# Designing a nanobody against FlgN

The target is the FlgN protein from Lachnospiraceae: MENREEFLTEVLRRVQRNYVHMVEIERLTKDMGASLSRNDRESVELLLKMRGEEMDQAGEVRQEIRTILEAVDEEERKKFRSWLNGENTYEPDSFEARKITELSKQTQQVLNRTISLDKVLNSKVAGKESYYQATS

The starting nanobody, numbered sequentially along its chain: QVQLVESGGGLVQPGGSLRLSCAASGFLFSGYWMIWVRQAPGKGPEWIAYISLSGKIYRDDSTKGRFTISRDNAKNTLYLQMTSLKPEDTALYYCARLGLPGYSIDYRGPGTQVTVSS

Backbone model:
Amino acid sequence: MENREEFLTEVLRRVQRNYVHMVEIERLTKDMGASLSRNDRESVELLLKMRGEEMDQAGEVRQEIRTILEAVDEEERKKFRSWLNGENTYEPDSFEARKITELSKQTQQVLNRTISLDKVLNSKVAGKESYYQATS
Amino acid sequence: QVQLVESGGGLVQPGGSLRLSCAASGFLFSGYWMIWVRQAPGKGPEWIAYISLSGKIYRDDSTKGRFTISRDNAKNTLYLQMTSLKPEDTALYYCARLGLPGYSIDYRGPGTQVTVSS
């Protein structure tokens, strides 16, 4: 495949950007939980908007990666997906492929922690549903 | 506990319209991307459209503009307006919450059946 290094570089840049957004989402989720516990409705609303902006930006980055993969031939795309999933199905065969795999694993760790925080947040919302329900 | 409950399905004639609703509870609805997916018998799931927190809509489906996704954050409700229905639109329609951005569906509803037939 021609331009393989360019495709890998462009994917790596976006994986790095996605990682940064995910770290920020984790922080904002933690802060929302703390604010909710002290009934600070204004902070919860602000943090929800801030997390939403980060989530939208991460989603756009992920869409860009999908677009790049559409341009890669089918056999190489399988390798790129393996590395993007943090899997060793295909041995990373370049610096960029290794970095993509490593950052994807780190991003998965951030995700796992954030999912746990989000479950706690959801539980607090369920217990306070009438307090934070939107007006009819 | 996160809950999603769909309604509005049923039997409709070709060319007809339906509005599906998805009532959400147990989470801060306005803080999550939401999606409509359908699954016809013998086929894999087909996502129809998803909507971001800011209301931006992404379509990657074969409905060609006949279906419109929307959300009402004040009512914790997601909608799918379906028009010009065809027999091939017959499927189980369910709403789902996307997890954190870049991740798969983390919660889905049981679905509502849409049947397009004479």

Nothing here is measured in an experiment; structures and binding effects alike are computational predictions.

## The CDR3 and CDR1 loops

What happens when the binder's CDR3 loop takes the change P101F? Predicted binding is stronger. Proline rests against target M55, whereas phenylalanine reaches target M22, I25, L111 and T114, and its backbone hydrogen-bonds to target R62. Binder Y103 also settles against that arginine. Covering a largely nonpolar patch probably explains the gain, and this design becomes the parent sequence, on which the next step builds.

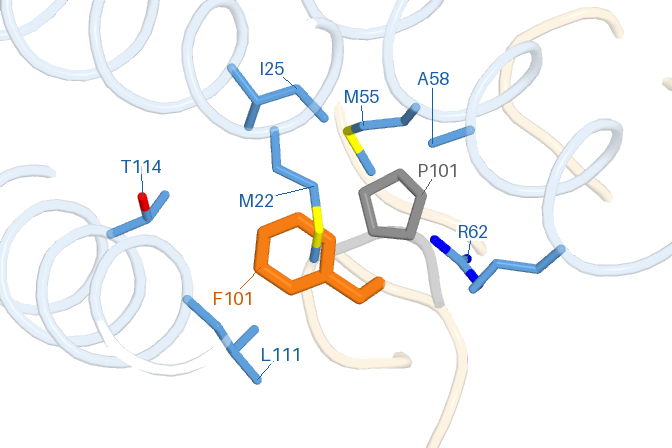
P101F, with the old side chain in gray, the new one in orange, and target residues including M22, I25 and L111 in blue. Dashes in these pictures mark polar contacts in a single prediction; the description keeps to bonds found in a majority of the models.

How does L28R fare in CDR1? It is expected to hurt badly. Leucine lies against target L48 and V125, two greasy side chains that seem poor partners for a charge. The arginine variant cannot be placed reliably on the target, so leucine stays.

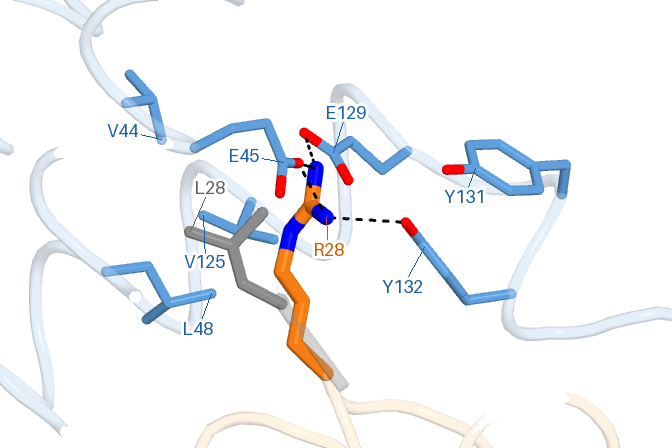
L28R, shown with target L48, V125 and their neighbors.

What about W33R + F101L? The pair is expected to help, and both changes enter the parent sequence. Binder position 33 loses its hydrogen bond to target D56, while L101 keeps target M22 and L111 but gives up phenylalanine's other contacts. Elsewhere, binder F27 and the L28 backbone engage target N122, and binder L100 reaches target I115. Better seating of the loops may outweigh the losses, though neither change can be credited alone.

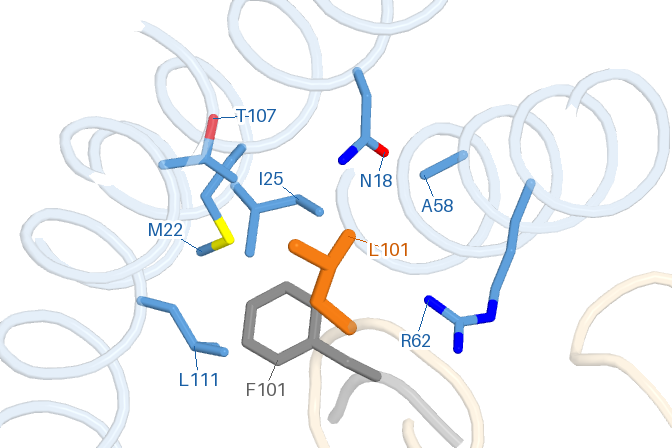
F101L among target N18, M22, I25 and L111.

## Around binder positions 100 and 54

Suppose we introduce two tyrosines, S54Y + L100Y: what follows? Predicted binding is much weaker, and both are discarded. In the parent sequence, the S54 backbone hydrogen-bonds to target D56, and L100 nestles among target M55, T114, I115 and D118. Either ring might crowd its site, but no dependable structure emerges to show this.

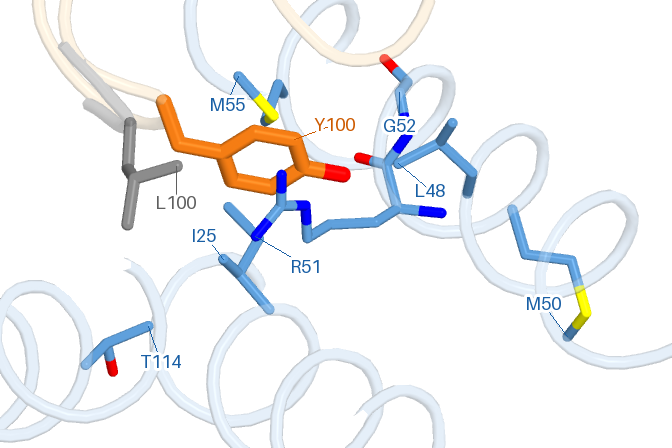
L100Y laid onto the parent sequence's pose, with target residues including R51, M55 and T114.

And F27Q + L100W? This step is expected to hurt greatly, so it is dropped. Glutamine loses F27's contact with target N122. Tryptophan keeps leucine's partners and adds target I25, R51 and L111, but the binder shifts, separating its L101 from target M22 and its Y103 from target R62. A new hydrogen bond from binder S30 to target E45 does not rescue it. One residue can touch more while the whole interface apparently fits less well.

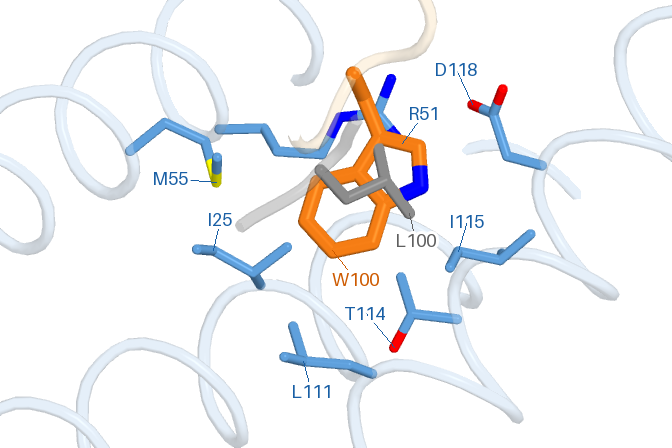
L100W surrounded by target I25, R51, M55, L111, T114, I115 and D118.

Where does S54H + L101Y lead? To weaker predicted binding, leaving the parent sequence unchanged. Tyrosine retains target M22 and L111, meets target R62 and hydrogen-bonds to target N18. However, binder position 54 loses its backbone bond to target D56, L100 loses target I115, and Y103 loses target R62. These losses plausibly cost more than tyrosine supplies.

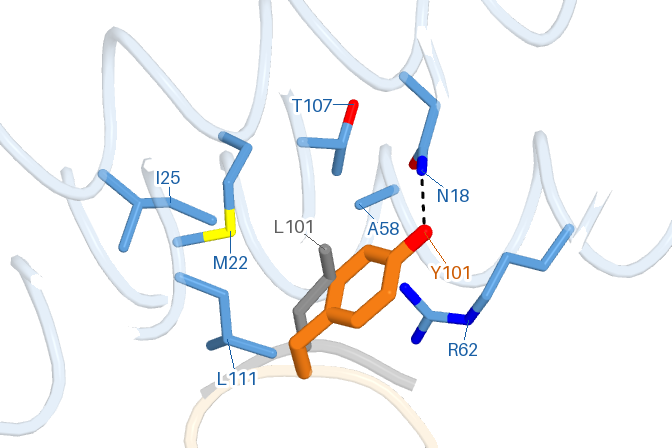
L101Y beside target N18, M22, R62 and L111.

What do the conservative changes S54N + R97K do? They are expected to hurt and are not kept. The backbone bond from position 54 to target D56 disappears, and lysine only grazes target D118, much as arginine does. Binder L101 gains target M55, while Y103 leaves target R62. Even similar side chains seem able to unsettle contacts elsewhere.

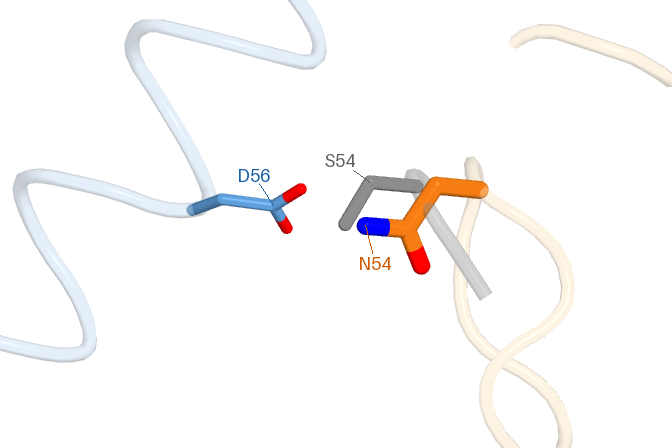
S54N next to target D56.

## CDR1 and its neighboring loops

How does the interface respond to G31L + Y32F? Predicted binding is far weaker, with no trustworthy pose, and the pair is rejected. Binder Y32 hydrogen-bonds to target R51, D118 and N122, and phenylalanine lacks its hydroxyl. Binder G31 lies close to target L48, R51 and M55, where leucine may not fit. Either change could be responsible.

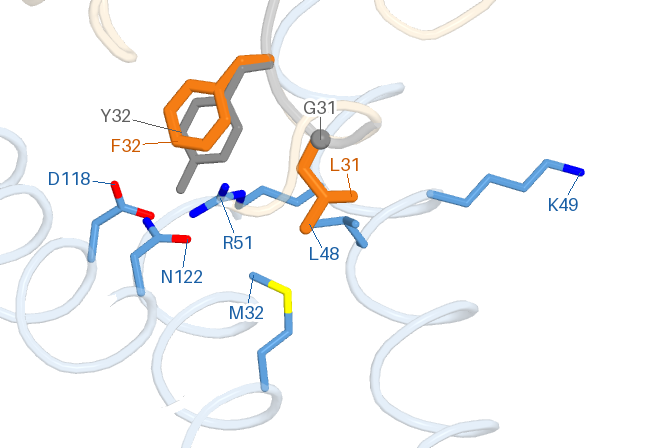
G31L + Y32F laid onto the parent sequence's pose, with target residues including L48, R51, D118 and N122.

What should we expect from R33E + Y103T? The combination is predicted to hurt, so the parent sequence stands. Replacing a loosely engaged arginine with glutamate puts a negative charge near target D56, which probably repels it. Threonine loses Y103's contact with target R62. Binder F27 and L28 also release target N122, and new contacts, including a bond from the binder's G26 backbone to target E129, apparently fail to compensate.

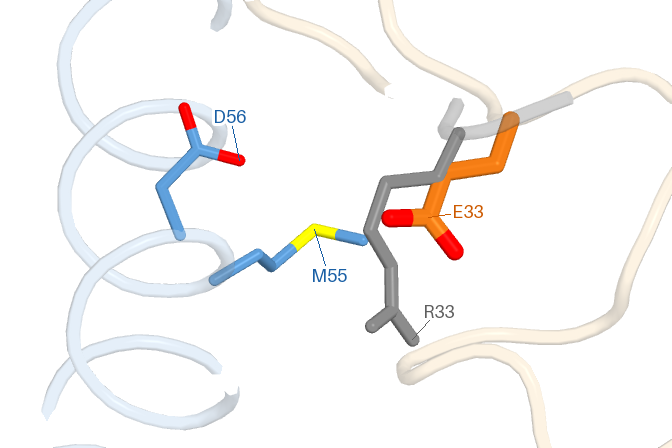
R33E alongside target M55 and D56.

What if L28R + L101F are made together? Predicted binding is much weaker, and neither is retained. The leucines ordinarily cover target L48 and V125 on one side and target M22 and L111 on the other, but this variant has no credible placement. Suspicion falls mainly on L28R, which has a similar effect alone, whereas F101 is accommodated in an earlier parent sequence.

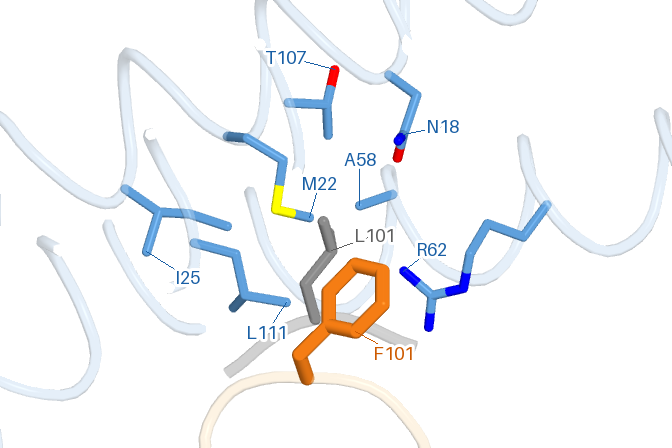
L101F with target M22, I25, L111 and nearby residues.

How does S30D + S52R play out? It is expected to hurt and is set aside. Arginine turns serine's slight touch on target D56 into salt bridges with target D56 and E60, while aspartate loses S30's faint contact with target L48. Meanwhile, binder L53, S54 and Y103 lose contacts with target M55, D56 and R62, respectively. Salt bridges must pay for displacing water, and these may not repay the accompanying disruption.

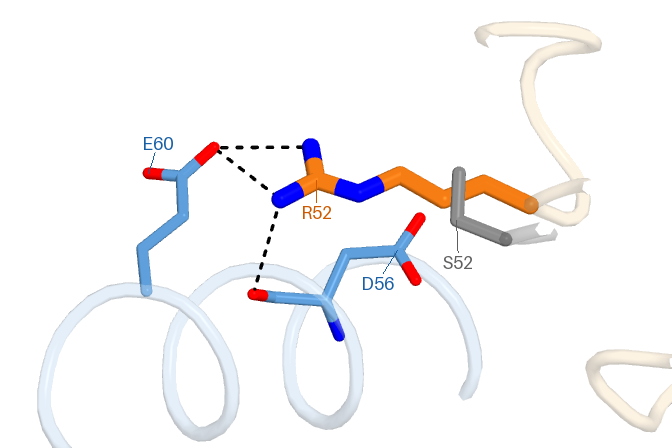
S52R with target D56 and E60.

What comes of S30M + L100Y? Far weaker predicted binding, so we keep the parent sequence. S30 only brushes target L48, whereas L100 is well enclosed by target side chains. The new contacts are too uncertain to read, but every variant so far with an aromatic residue at 100 fares very poorly, suggesting that the site suits leucine's size and shape.

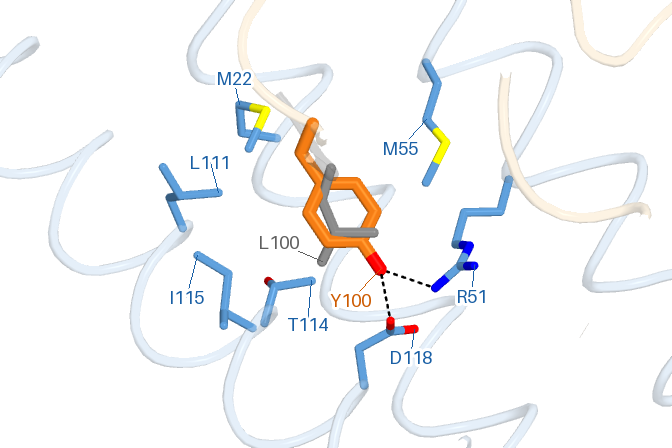
L100Y amid target residues including M55, T114, I115 and D118.

And what of G31L + K56R? This pair is expected to hurt severely and is left behind. Binder K56 only skims target E60 here, and arginine preserves its charge. G31L, shared with an earlier large setback, is the likelier cause, perhaps through crowding near target L48. Without a reliable pose, that remains an inference.

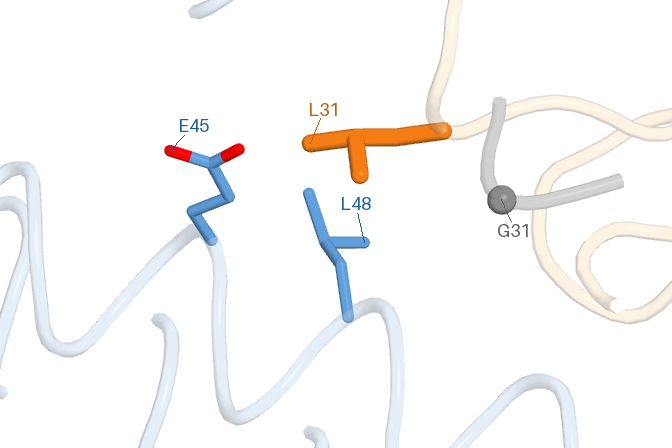
G31L near target E45 and L48.

## The patches around target L48, R62 and N122

What is the effect of L28M + L53T? Predicted binding is stronger, and both changes join the parent sequence. Methionine preserves the contacts with target L48 and V125 and the backbone bond to target N122, while also reaching target L121. Threonine stays on target G52 but leaves M55, and binder positions 53 and 54 lose their backbone bonds to target D56. Binder L101 gains target N18. Methionine's flexible, nonpolar reach is an appealing explanation, though this step does not isolate it.

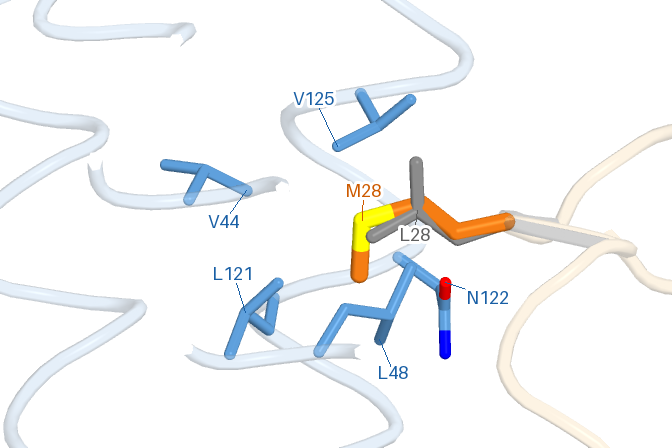
L28M with target V44, L48, L121, N122 and V125.

How does Y103Q compare? Predicted binding is about the same, and tyrosine is kept. Tyrosine lies against target R62 and hydrogen-bonds to the backbone of target G59; glutamine merely grazes target R66. A new hydrogen bond from binder S52 to target D56 may offset the loss, or the ring may contribute little.

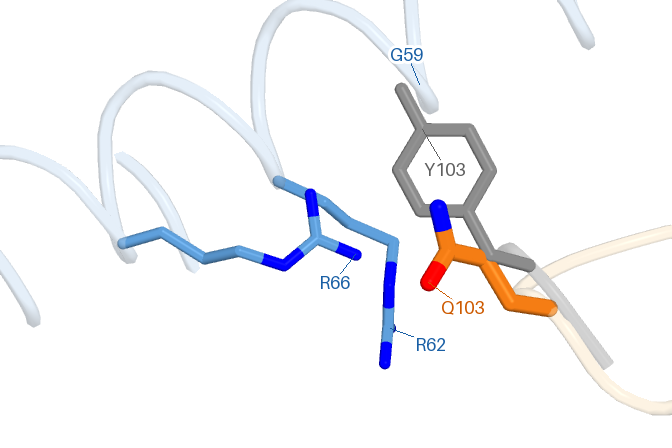
Y103Q beside target G59, R62 and R66.

What happens with the smaller polar residues of Y32N + L101S? They are expected to hurt, and neither is adopted. Asparagine loses tyrosine's hydrogen bonds to target R51, D118 and N122, while serine keeps target L111 but loses N18 and M22. Binder F27 and M28 release target N122, and binder R33 approaches the like charge of target R62. Despite some new contacts nearby, the shorter side chains seem unable to span their sites.

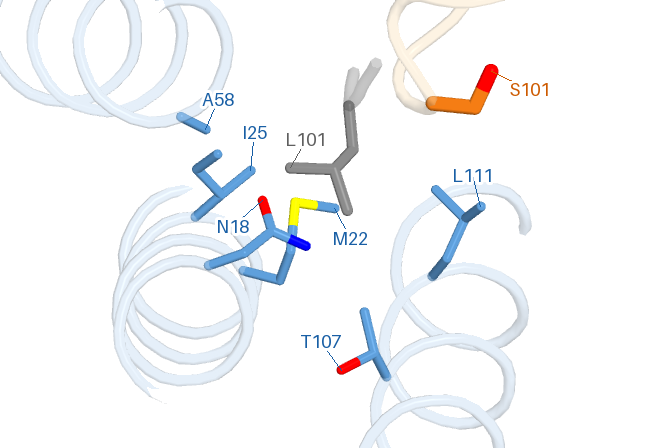
L101S among target residues including N18, M22 and L111.

Where does F27Q + Y107Q leave us? With weaker predicted binding and the same parent sequence. Q27 only brushes target N122, where phenylalanine sits firmly, and Q107 loses tyrosine's light touch on target K119. The binder shifts, breaking its M28 and Y103 hydrogen bonds and the contact of L101 with target N18. Both variants carrying F27Q move, so the ring may help set the binder's orientation.

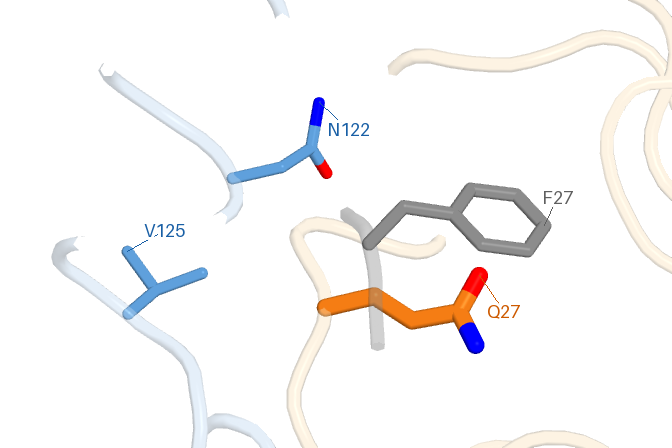
F27Q next to target N122 and V125.

## What FlgN wants from a binder

The best design carries L28M + W33R + L53T + P101L relative to the start. Its predicted binding is much stronger, and its interface is modelled with confidence.

Its sequence is: QVQLVESGGGLVQPGGSLRLSCAASGFMFSGYRMIWVRQAPGKGPEWIAYISTSGKIYRDDSTKGRFTISRDNAKNTLYLQMTSLKPEDTALYYCARLGLLGYSIDYRGPGTQVTVSS

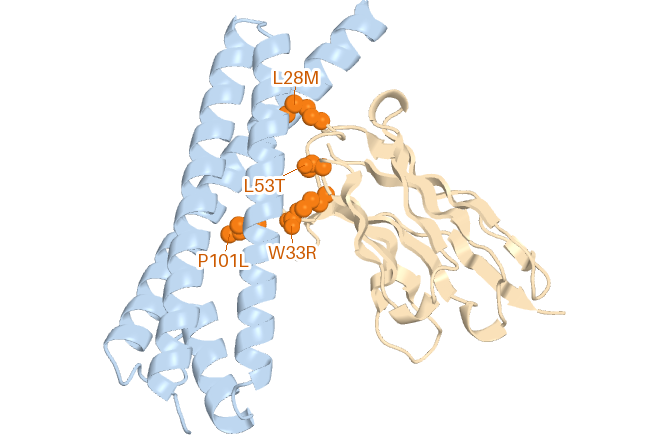
The whole final complex, with the target in pale blue, the binder in pale orange, and side chains that differ from the start as orange spheres.

The predictions favor nonpolar side chains of moderate size on the target's helices: binder M28 against target L48, L121 and V125; binder L100 against target T114, I115 and D118; and binder L101 against target N18, M22 and L111. Phenylalanine also improves on proline at 101.

They also favor a polar anchor, with binder Y32 hydrogen-bonding to target R51, D118 and N122, supported by binder F27 and the M28 backbone at that same asparagine. In CDR2, T53 rests on target G52 and K56 forms a salt bridge with target E60. Binder Y103 contacts target G59 and R62, although glutamine serves about equally well.

The predictions disfavor arginine at binder position 28. With less certainty, because these changes come in pairs, they also disfavor aromatics at 100, leucine at 31, a negative charge at 33, and replacing F27, Y32 or S54. Extra contacts at one residue appear to be worth little if they unseat the rest of the interface.